# Nanobody designs against a pectinesterase inhibitor domain protein

The target is a pectinesterase inhibitor domain-containing protein from Maleae.

Target sequence: MDEDPDLFSACQGTLDVGLTSAQSIVNYLSSIPREADPRAVVALNDCVEAFGTAAGRIRSSLKQMLLLSSPSSPSFRLEINNVLTWITGAIDDGDTCTEGFKEVVEGPLKTDISNRAEDYKKVTENALALVRTVAEKQAP

Starting nanobody, numbered sequentially along the chain: QVQLQESGGGLVQPGGSLRLSCAASGTFASLDSAGWYRQAPGKERELVASIFSSGTILYAESVEGRFTISRDNVKNTLYLQMNSLKPEDTAMYYCRDNRLRSWGQGTQVTVSS

Folding the sequences together gives this model.
Amino acid sequence: MDEDPDLFSACQGTLDVGLTSAQSIVNYLSSIPREADPRAVVALNDCVEAFGTAAGRIRSSLKQMLLLSSPSSPSFRLEINNVLTWITGAIDDGDTCTEGFKEVVEGPLKTDISNRAEDYKKVTENALALVRTVAEKQAP
Amino acid sequence: QVQLQESGGGLVQPGGSLRLSCAASGTFASLDSAGWYRQAPGKERELVASIFSSGTILYAESVEGRFTISRDNVKNTLYLQMNSLKPEDTAMYYCRDNRLRSWGQGTQVTVSS
């Protein structure tokens, strides 16, 4: 029942890619000089914070997935629901960054951030879907 | 399946160091995504440190800055360098392939003055 290692491996692998993506975005955004556009400075700083928080949520999700209780344990539902909540929050964090850039003038920076955030969102939504599958396989 | 053998435990004084090793053998043996766990008497098993295929490393908050996980993919060996050991680190330590649910016998670490 809880011996579907391909599903758990996929959850862990996809979350790991999402974490790497979020951290890469933080590193990229932190490397950008802040003296260009005052509106972009605020958006950049907010995005660094958002993706930093997202990375934290994904780390918590990975730690929980590594030590899920037995499906028959009362703790399993709480644990899986926490992971679902954390991944959803991590997706929302990325959307917050993209929303904050709506008022920034179009250009290579905004395009690059949008592309990176889109790639992050695709992977993180895949992780959410996989964890939902874990939750559903343990329901009647 | 993968067989895991932990070693390197022992009795140390607070502030001391130990290096744990975990050797993997068997069909498709690999430790490219693996971790260390521990269980103190009467407590649930907890994550100590994990390393993933990408090179991502996670640590339990209680060991961060003191413990270092590493691996040698040529030898199929996972390591845990444990520095600044405290009595609360006393536990049976296990390594595990993250993708499989098998556990080894463990290696005892005892930190006592």
């Amino acid at each position: 029942m809880d011996e579907d290692p391909d599903l758990f491996s996929a959850c862990q692998g996809t979350l790991d890619v999402g974490l790497t993506s979020a951290q890469s975005i933080v590193n990229y955004l932190s490397s950008i000089p802040r003296e260009a556009d005052p509106r972009a400075v605020v958006a950049l700083n907010d995005c660094v914070e958002a993706f930093g928080t997202a990375a934290g949520r994904i780390r918590s999700s990975l730690k929980q997935m590594l030590l899920l209780s037995s499906p028959s344990s009362p703790s399993f539902r709480l644990e899986i629901n926490n992971v679902l909540t954390w991944i959803t929050g991590a997706i929302d964090d990325g959307d917050t960054c993209t929303e904050g850039f709506k008022e920034v003038v179009e250009g290579p920076l905004k395009t690059d951030i949008s592309n990176r955030a889109e790639d992050y969102k695709k992977v993180t939504e895949n992780a959410l879907a996989l964890v939902r599958t874990v939750a559903e396989k343990q329901a009647p | 399946q993968v067989q895991l053998q932990e070693s390197g435990g022992g009795l140390v004084q607070p502030g001391g160091s130990l290096r744990l090793s975990c050797a993997a053998s068997g069909t498709f043996a690999s430790l490219d995504s693996a971790g260390w766990y521990r269980q103190a008497p009467g407590k649930e098993r907890e994550l100590v440190a994990s390393i993933f295929s990408s090179g991502t490393i996670l640590y339990a908050e209680s060991v961060e800055g003191r413990f270092t996980i590493s691996r040698d993919n040529v030898k199929n060996t996972l390591y845990l360098q444990m520095n600044s050991l405290k009595p609360e680190d006393t536990a049976m330590y296990y390594c595990r392939d993250n993708r499989l649910r098998s556990w080894g016998q463990g290696t005892q670490v005892t930190v006592s003055s």

All structures and binding changes described here are computed predictions, not measurements.

## Design 1: S30→T, R99→Y

In the starting binder, S30 in CDR1 has no steady contact, and R99 in CDR3 rests against target S9. Predicted binding is unchanged. T30 stays unengaged, the Y99 ring reaches target S9 and Q12, and binder T56 gains a hydrogen bond to target T20. These additions bring no evident benefit, and the starting design remains the running best.

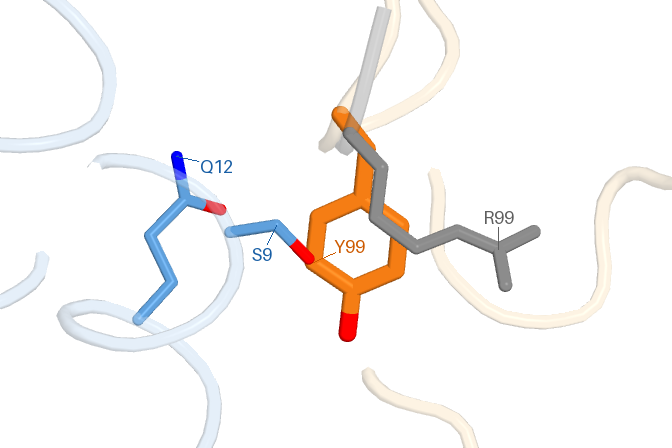
R99→Y beside target S9 and Q12, with the old side chain in gray, the new one in orange and target residues in blue. These views use one predicted model apiece and draw its polar contacts as dashes; some don't hold up in repeat predictions, and the text doesn't count them.

## Design 2: S33→D, T56→N, R99→Y

Binder S33 in CDR1 makes no steady contact, T56 in CDR2 hydrogen-bonds to target D16, and R99 touches target S9. The mutations leave predicted binding about the same. The binder shifts, none of the new residues engages steadily, and the backbone hydrogen bonds from binder Y59 and N98 to target K63 and Q12 disappear. The contacts do not explain why this costs nothing.

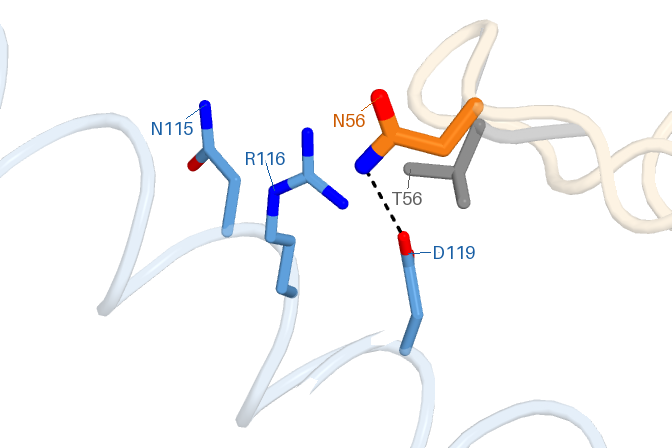
T56→N with target N115, R116 and D119, the old binder overlaid on the new pose.

## Design 3: R96→S, R99→F, R101→H

Among these CDR3 arginines, R96 hydrogen-bonds to the backbone of target L66, R99 touches target S9, and R101 grazes target D2 and L68. This design is expected to be a weaker binder. F99 lies against target S9 and Q12, but S96 and H101 hold no contact. Since a similar ring at 99 is tolerated in design 1, the lost reach at 96 or 101 is the likelier cause.

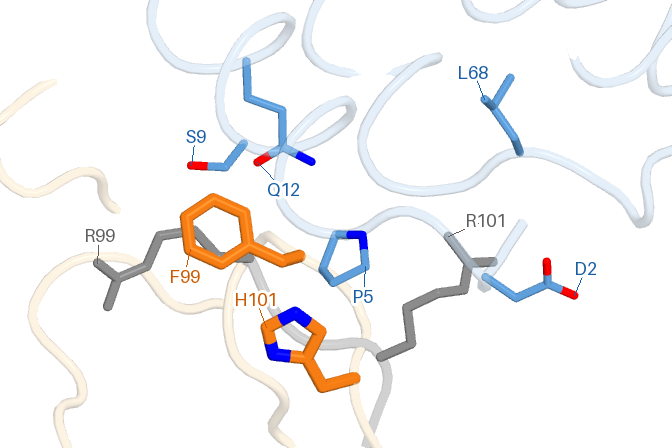
R101→H and R99→F near target D2, P5, S9, Q12 and L68.

## Design 4: L58→E, R101→K

Binder L58 in CDR2 packs against target R59, L62 and K63, while R101 only brushes target D2 and L68. Predicted binding is sharply reduced, and no reliable pose emerges. Glutamate might seem suited to the basic neighbors, but leucine probably fits their nonpolar stems and target L62 better. The conservative R101→K is the less likely cause, though it is not tested alone.

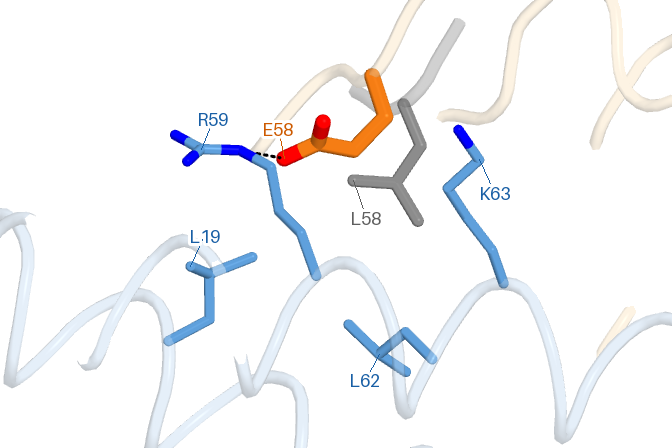
L58→E among target L19, R59, L62 and K63.

## Design 5: L58→S, Y59→V, R99→H

Binder L58 sits on target R59, L62 and K63; its neighbor Y59 makes a backbone hydrogen bond to target K63; and R99 meets target S9. Together the mutations are expected to hurt badly. The binder cannot be placed with confidence. Serine is probably too small to replace the leucine packing, although the other mutations may contribute.

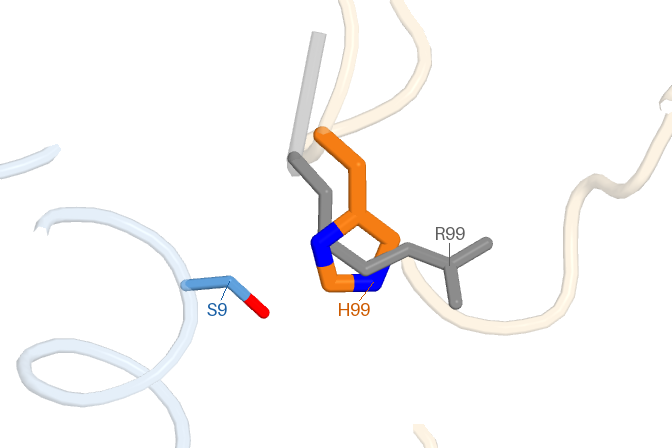
R99→H near target S9, with the variant overlaid on the earlier pose.

## Design 6: F52→D, L58→S

In CDR2, binder F52 covers target D16, L62 and L66, and L58 covers target R59, L62 and K63. A far weaker binder is expected, with no dependable pose. Both mutations remove nonpolar surface from around target L62, and the new aspartate would plausibly be repelled by target D16.

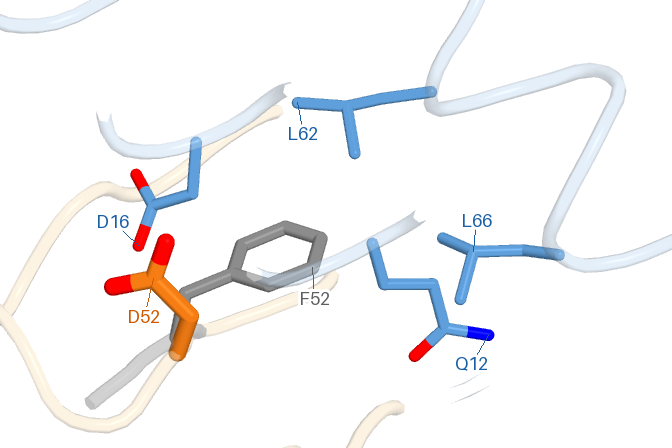
F52→D with target Q12, D16, L62 and L66, the variant overlaid on the earlier pose.

## Design 7: S50→G, N98→D

Binder S50 in CDR2 grazes target L66. N98 in CDR3 packs against that leucine and makes a backbone hydrogen bond to target Q12. Predicted binding falls steeply. G50 has no steady contact, D98 only skims target S9 and Q12, and binder R96 and R99 lose their hold on target L66 and S9. A charge beside the leucine may unsettle CDR3, though glycine could also loosen CDR2.

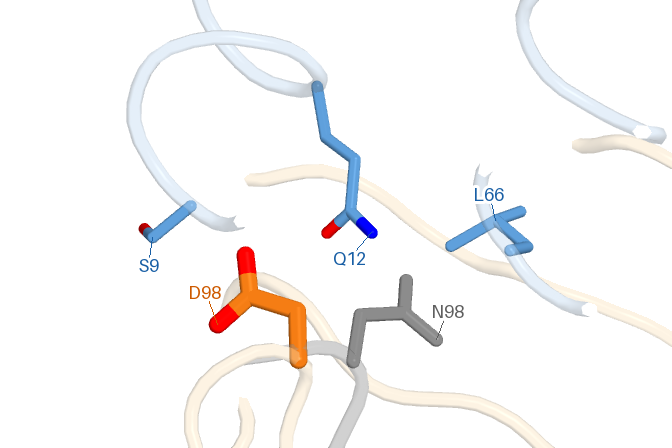
N98→D near target S9, Q12 and L66.

## Design 8: S54→K, T56→K

Binder S54 and T56 in CDR2 both hydrogen-bond to target D16. Predicted binding is greatly reduced, and the pose becomes uncertain. Lysine complements aspartate in charge, but these long side chains probably cannot fit where short hydroxyl groups do, and target R59 nearby may repel them.

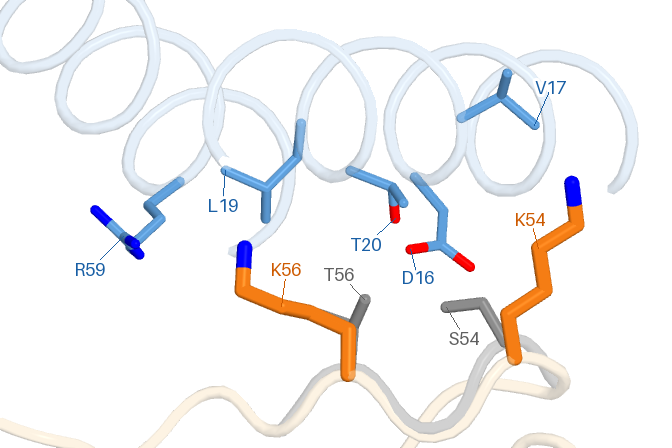
T56→K and S54→K with target D16, V17, L19, T20 and R59, the variant overlaid on the earlier pose.

## Design 9: S50→N, L100→Y

Binder S50 makes only glancing contact with target L66, and L100 in CDR3 has no steady partner. Predicted binding is improved, and both mutations enter the new running best. N50 packs against target L66 and Y100 against target P5. Binder S33 gains a hydrogen bond to target Q12, and framework Y37 gains one to the target L66 backbone. Some packing on target S9, D16 and K63 is lost. The larger side chains may fill gaps, but neither can be credited separately.

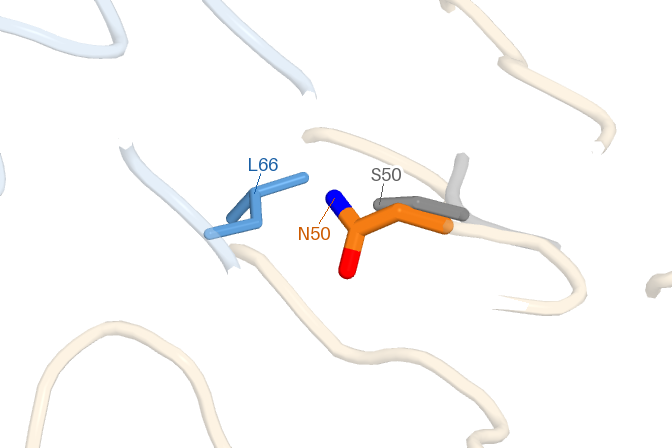
S50→N beside target L66.

## Design 10: S33→L, Y100→F

In the running best, binder S33 hydrogen-bonds to target Q12, and Y100 rests on target P5. The pair is expected to hurt considerably. F100 keeps the proline contact, while L33 presses on target S9 and Q12 without a hydrogen bond. Binder Y59 and N98 lose their backbone hydrogen bonds, suggesting that the bulkier leucine displaces the binder, though the missing tyrosine hydroxyl could also matter.

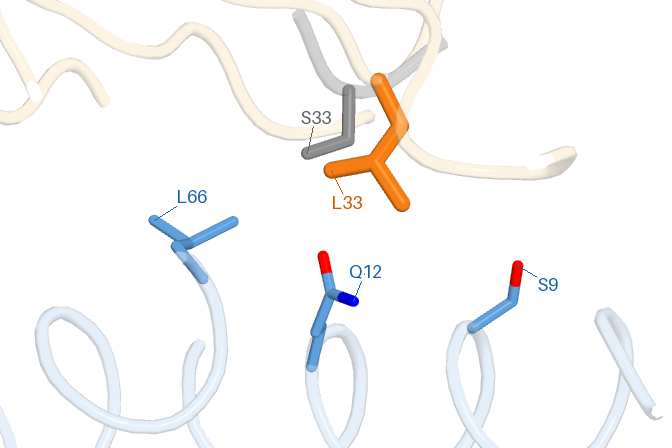
S33→L near target S9, Q12 and L66.

## Design 11: N98→Y, R101→P

Binder N98 links target Q12 and L66, and R101 now lies against target F8. This design is expected to be a much weaker binder. Y98 meets target S9 instead, forming a hydrogen bond, and P101 has no steady contact. Binder R99 loses a salt bridge to target D6, and Y100 leaves target P5. The bulky ring, the rigid proline or both probably reshape CDR3.

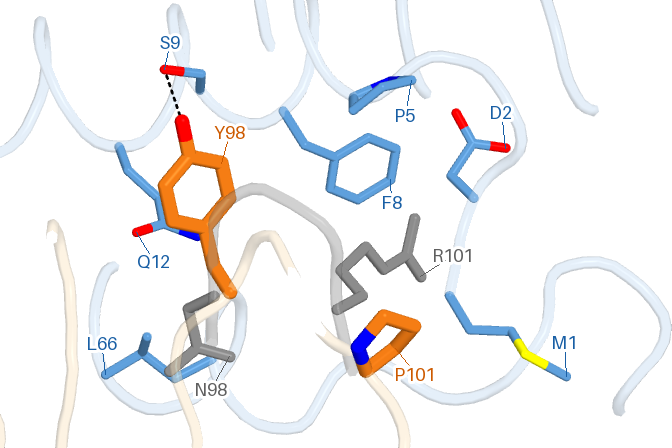
N98→Y and R101→P with target M1, D2, P5, F8, S9, Q12 and L66.

## Design 12: N50→H, L58→M, R99→Y

Binder N50 packs against target L66, L58 contacts target R59 and L62, and R99 forms a salt bridge with target D6. Predicted binding drops sharply, leaving no trustworthy pose. Tyrosine at 99 is tolerated in designs 1 and 2, so crowding by histidine or a poorer fit of the flexible methionine seems more likely.

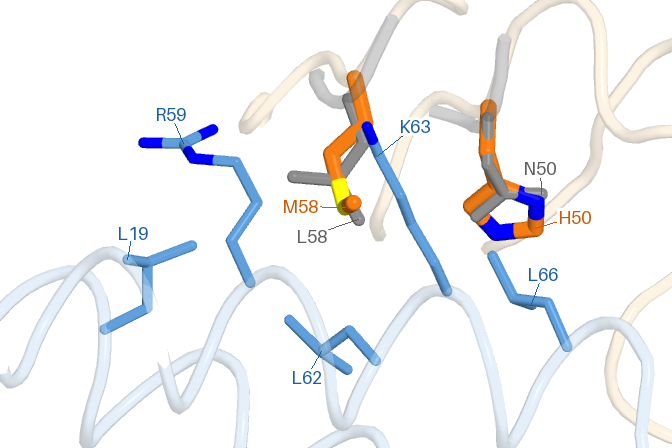
L58→M and N50→H with target L19, R59, L62, K63 and L66.

## Design 13: A34→G, I57→R, R99→Y

Binder A34 in CDR1 and I57 in CDR2 have no steady contacts, while R99 pairs with target D6. The combination is expected to help, and it becomes the running best. Y99 spreads across target P5, D6 and S9 and hydrogen-bonds to D6. Binder F52 regains target D16, while S33 loses its hydrogen bond to target Q12 and N98 leaves target L66. The ring's broad contact is a plausible benefit. However, Y99 brings no gain in earlier designs, and G34 and R57, though not in contact, may act indirectly.

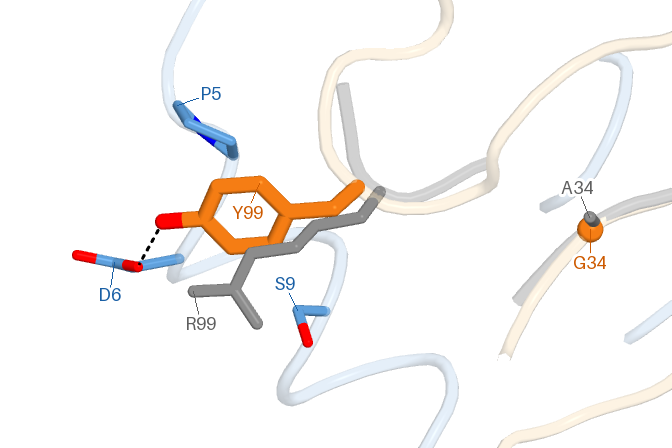
R99→Y and A34→G, shown with target P5, D6 and S9.

## Design 14: F52→Y, Y99→R

Binder F52 contacts target Q12, D16, L62 and L66, and Y99 covers target P5, D6 and S9. Predicted binding is reduced. Y52 hydrogen-bonds to target Q12 but leaves L66, and binder N98 loses its own bond to Q12. R99 restores the salt bridge to target D6 without the ring's packing. That lost packing, or a hydroxyl competing for Q12, could account for the decline.

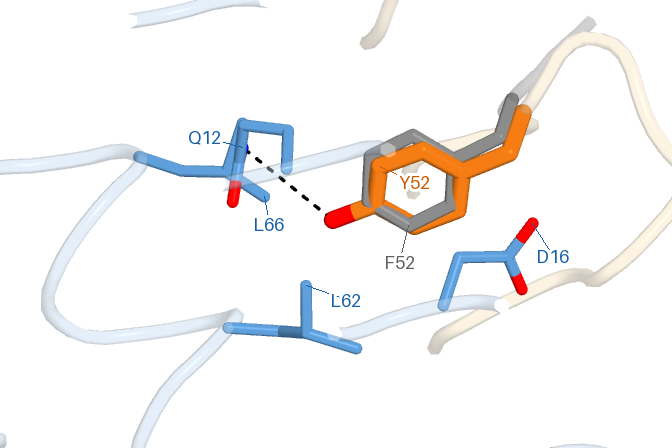
F52→Y among target Q12, D16, L62 and L66.

## Design 15: F52→L, Y59→F

Binder F52 lies across target Q12, D16, L62 and L66, and Y59 hydrogen-bonds through its backbone to target K63. A stronger binder is expected, and both mutations are carried into the running best. L52 keeps only target D16 and L62, and F59 retains the backbone bond, which needs no hydroxyl. Binder N98 returns to target L66 as framework L47 leaves it. A smaller nonpolar residue at 52 may let the loops settle better, but the contacts do not clearly explain the gain.

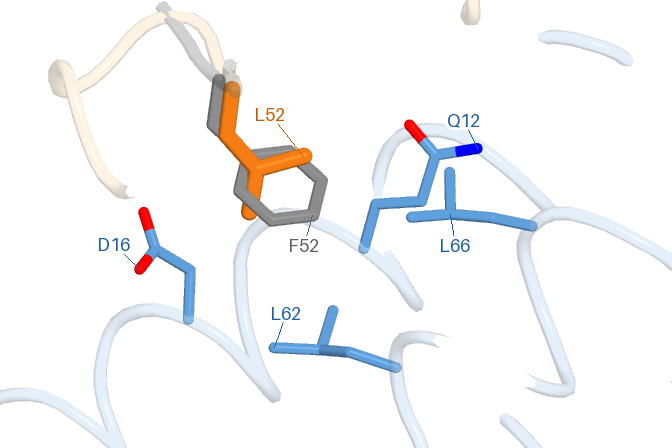
F52→L among target Q12, D16, L62 and L66.

## Design 16: Y99→H, R101→H

Binder Y99 packs on target P5, D6 and S9 and hydrogen-bonds to D6. R101 now forms a salt bridge with target D2 and rests against target F8. The mutations are expected to hurt. H99 merely brushes target S9, and H101 has no steady partner. Shorter and mostly uncharged, histidine seems unable to reach or complement these acidic residues.

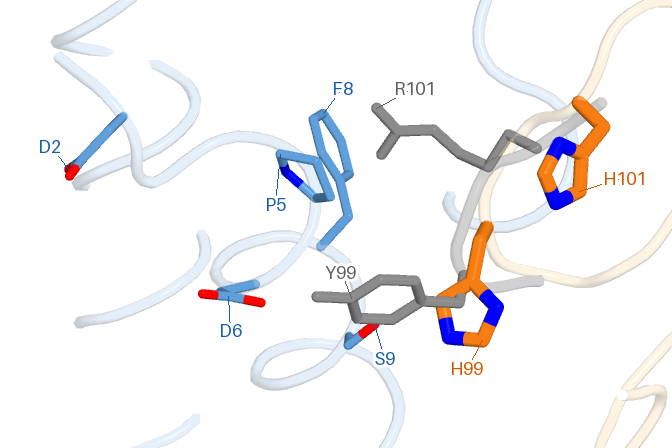
Y99→H and R101→H with target D2, P5, D6, F8 and S9.

## Design 17: L58→E, F59→M, R101→P

Binder L58 packs against target R59, L62 and K63, F59 has a backbone bond to target K63, and R101 engages target D2 and F8. Predicted binding is heavily reduced, and no confident placement is found. As in design 4, glutamate probably spoils the nonpolar packing, while proline cannot form the salt bridge to target D2.

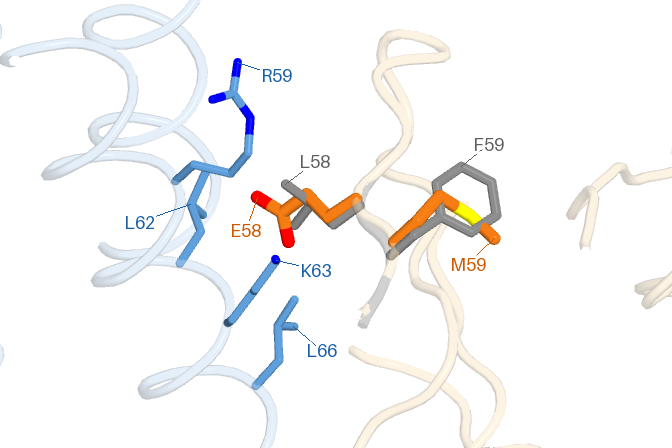
L58→E and F59→M with target R59, L62, K63 and L66, the variant overlaid on the earlier pose.

## Design 18: R96→I, N98→Y

Binder R96 now only grazes target L66 and L67, while N98 packs on target L66 and makes a backbone hydrogen bond to target Q12. The result is expected to be a far weaker binder, without a reliable pose. As in design 11, tyrosine may be too large for position 98, though isoleucine at 96 could also disturb the loop.

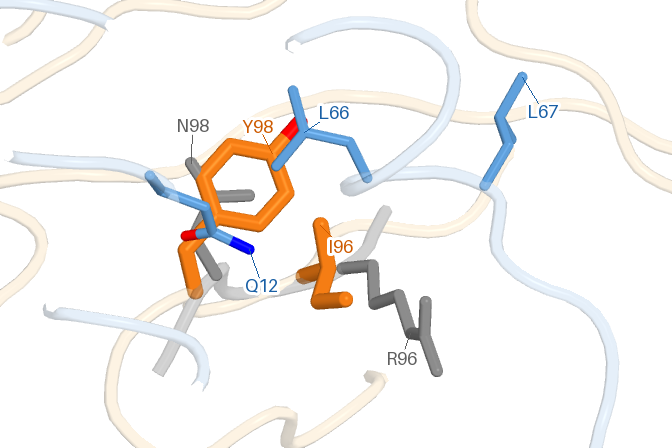
N98→Y and R96→I near target Q12, L66 and L67.

## The overall best and what the target favors

Design 15 is the overall best, with a confidently modelled interface and predicted binding far better than at the start. It carries A34→G, S50→N, F52→L, I57→R, Y59→F, R99→Y and L100→Y.

Final sequence: QVQLQESGGGLVQPGGSLRLSCAASGTFASLDSGGWYRQAPGKERELVANILSSGTRLFAESVEGRFTISRDNVKNTLYLQMNSLKPEDTAMYYCRDNYYRSWGQGTQVTVSS

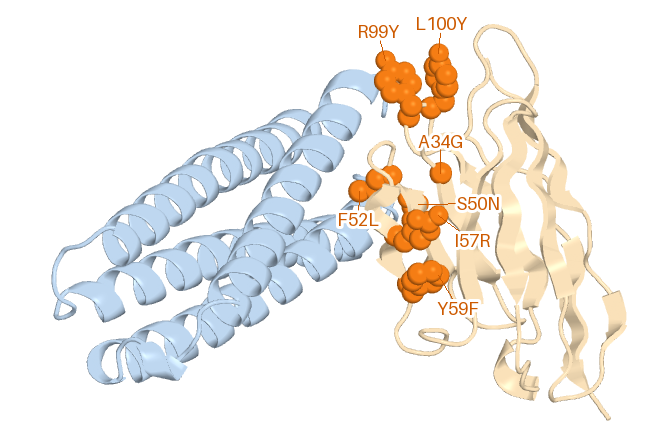
The final complex, with the target in pale blue, the binder in pale orange and side chains that differ from the start as orange spheres.

Because mutations are always combined, preferences at single positions are inferences. The predictions favor nonpolar cover for the target surface around L62, K63, L66 and L67. Binder L52 and L58 supply it, supported by framework Y37, L47 and W103. Compact, neutral asparagines at binder 50 and 98 fit against target L66, and the backbones of binder 59 and 98 hydrogen-bond to target K63 and Q12.

The target's acidic residues appear to need different partners. The predictions favor short hydroxyl side chains at binder 54 and 56 for target D16, tyrosine at 99 for D6 and its neighbors P5 and S9, and arginine at 101 for D2 and F8.

The predictions disfavor designs that replace binder L58, put a polar group at 52 or lysines at 54 and 56, introduce charge or bulk at 98, or remove the arginines at 96 and 101. On this target, a side chain's size and packing appear to matter at least as much as matching the nearest charge.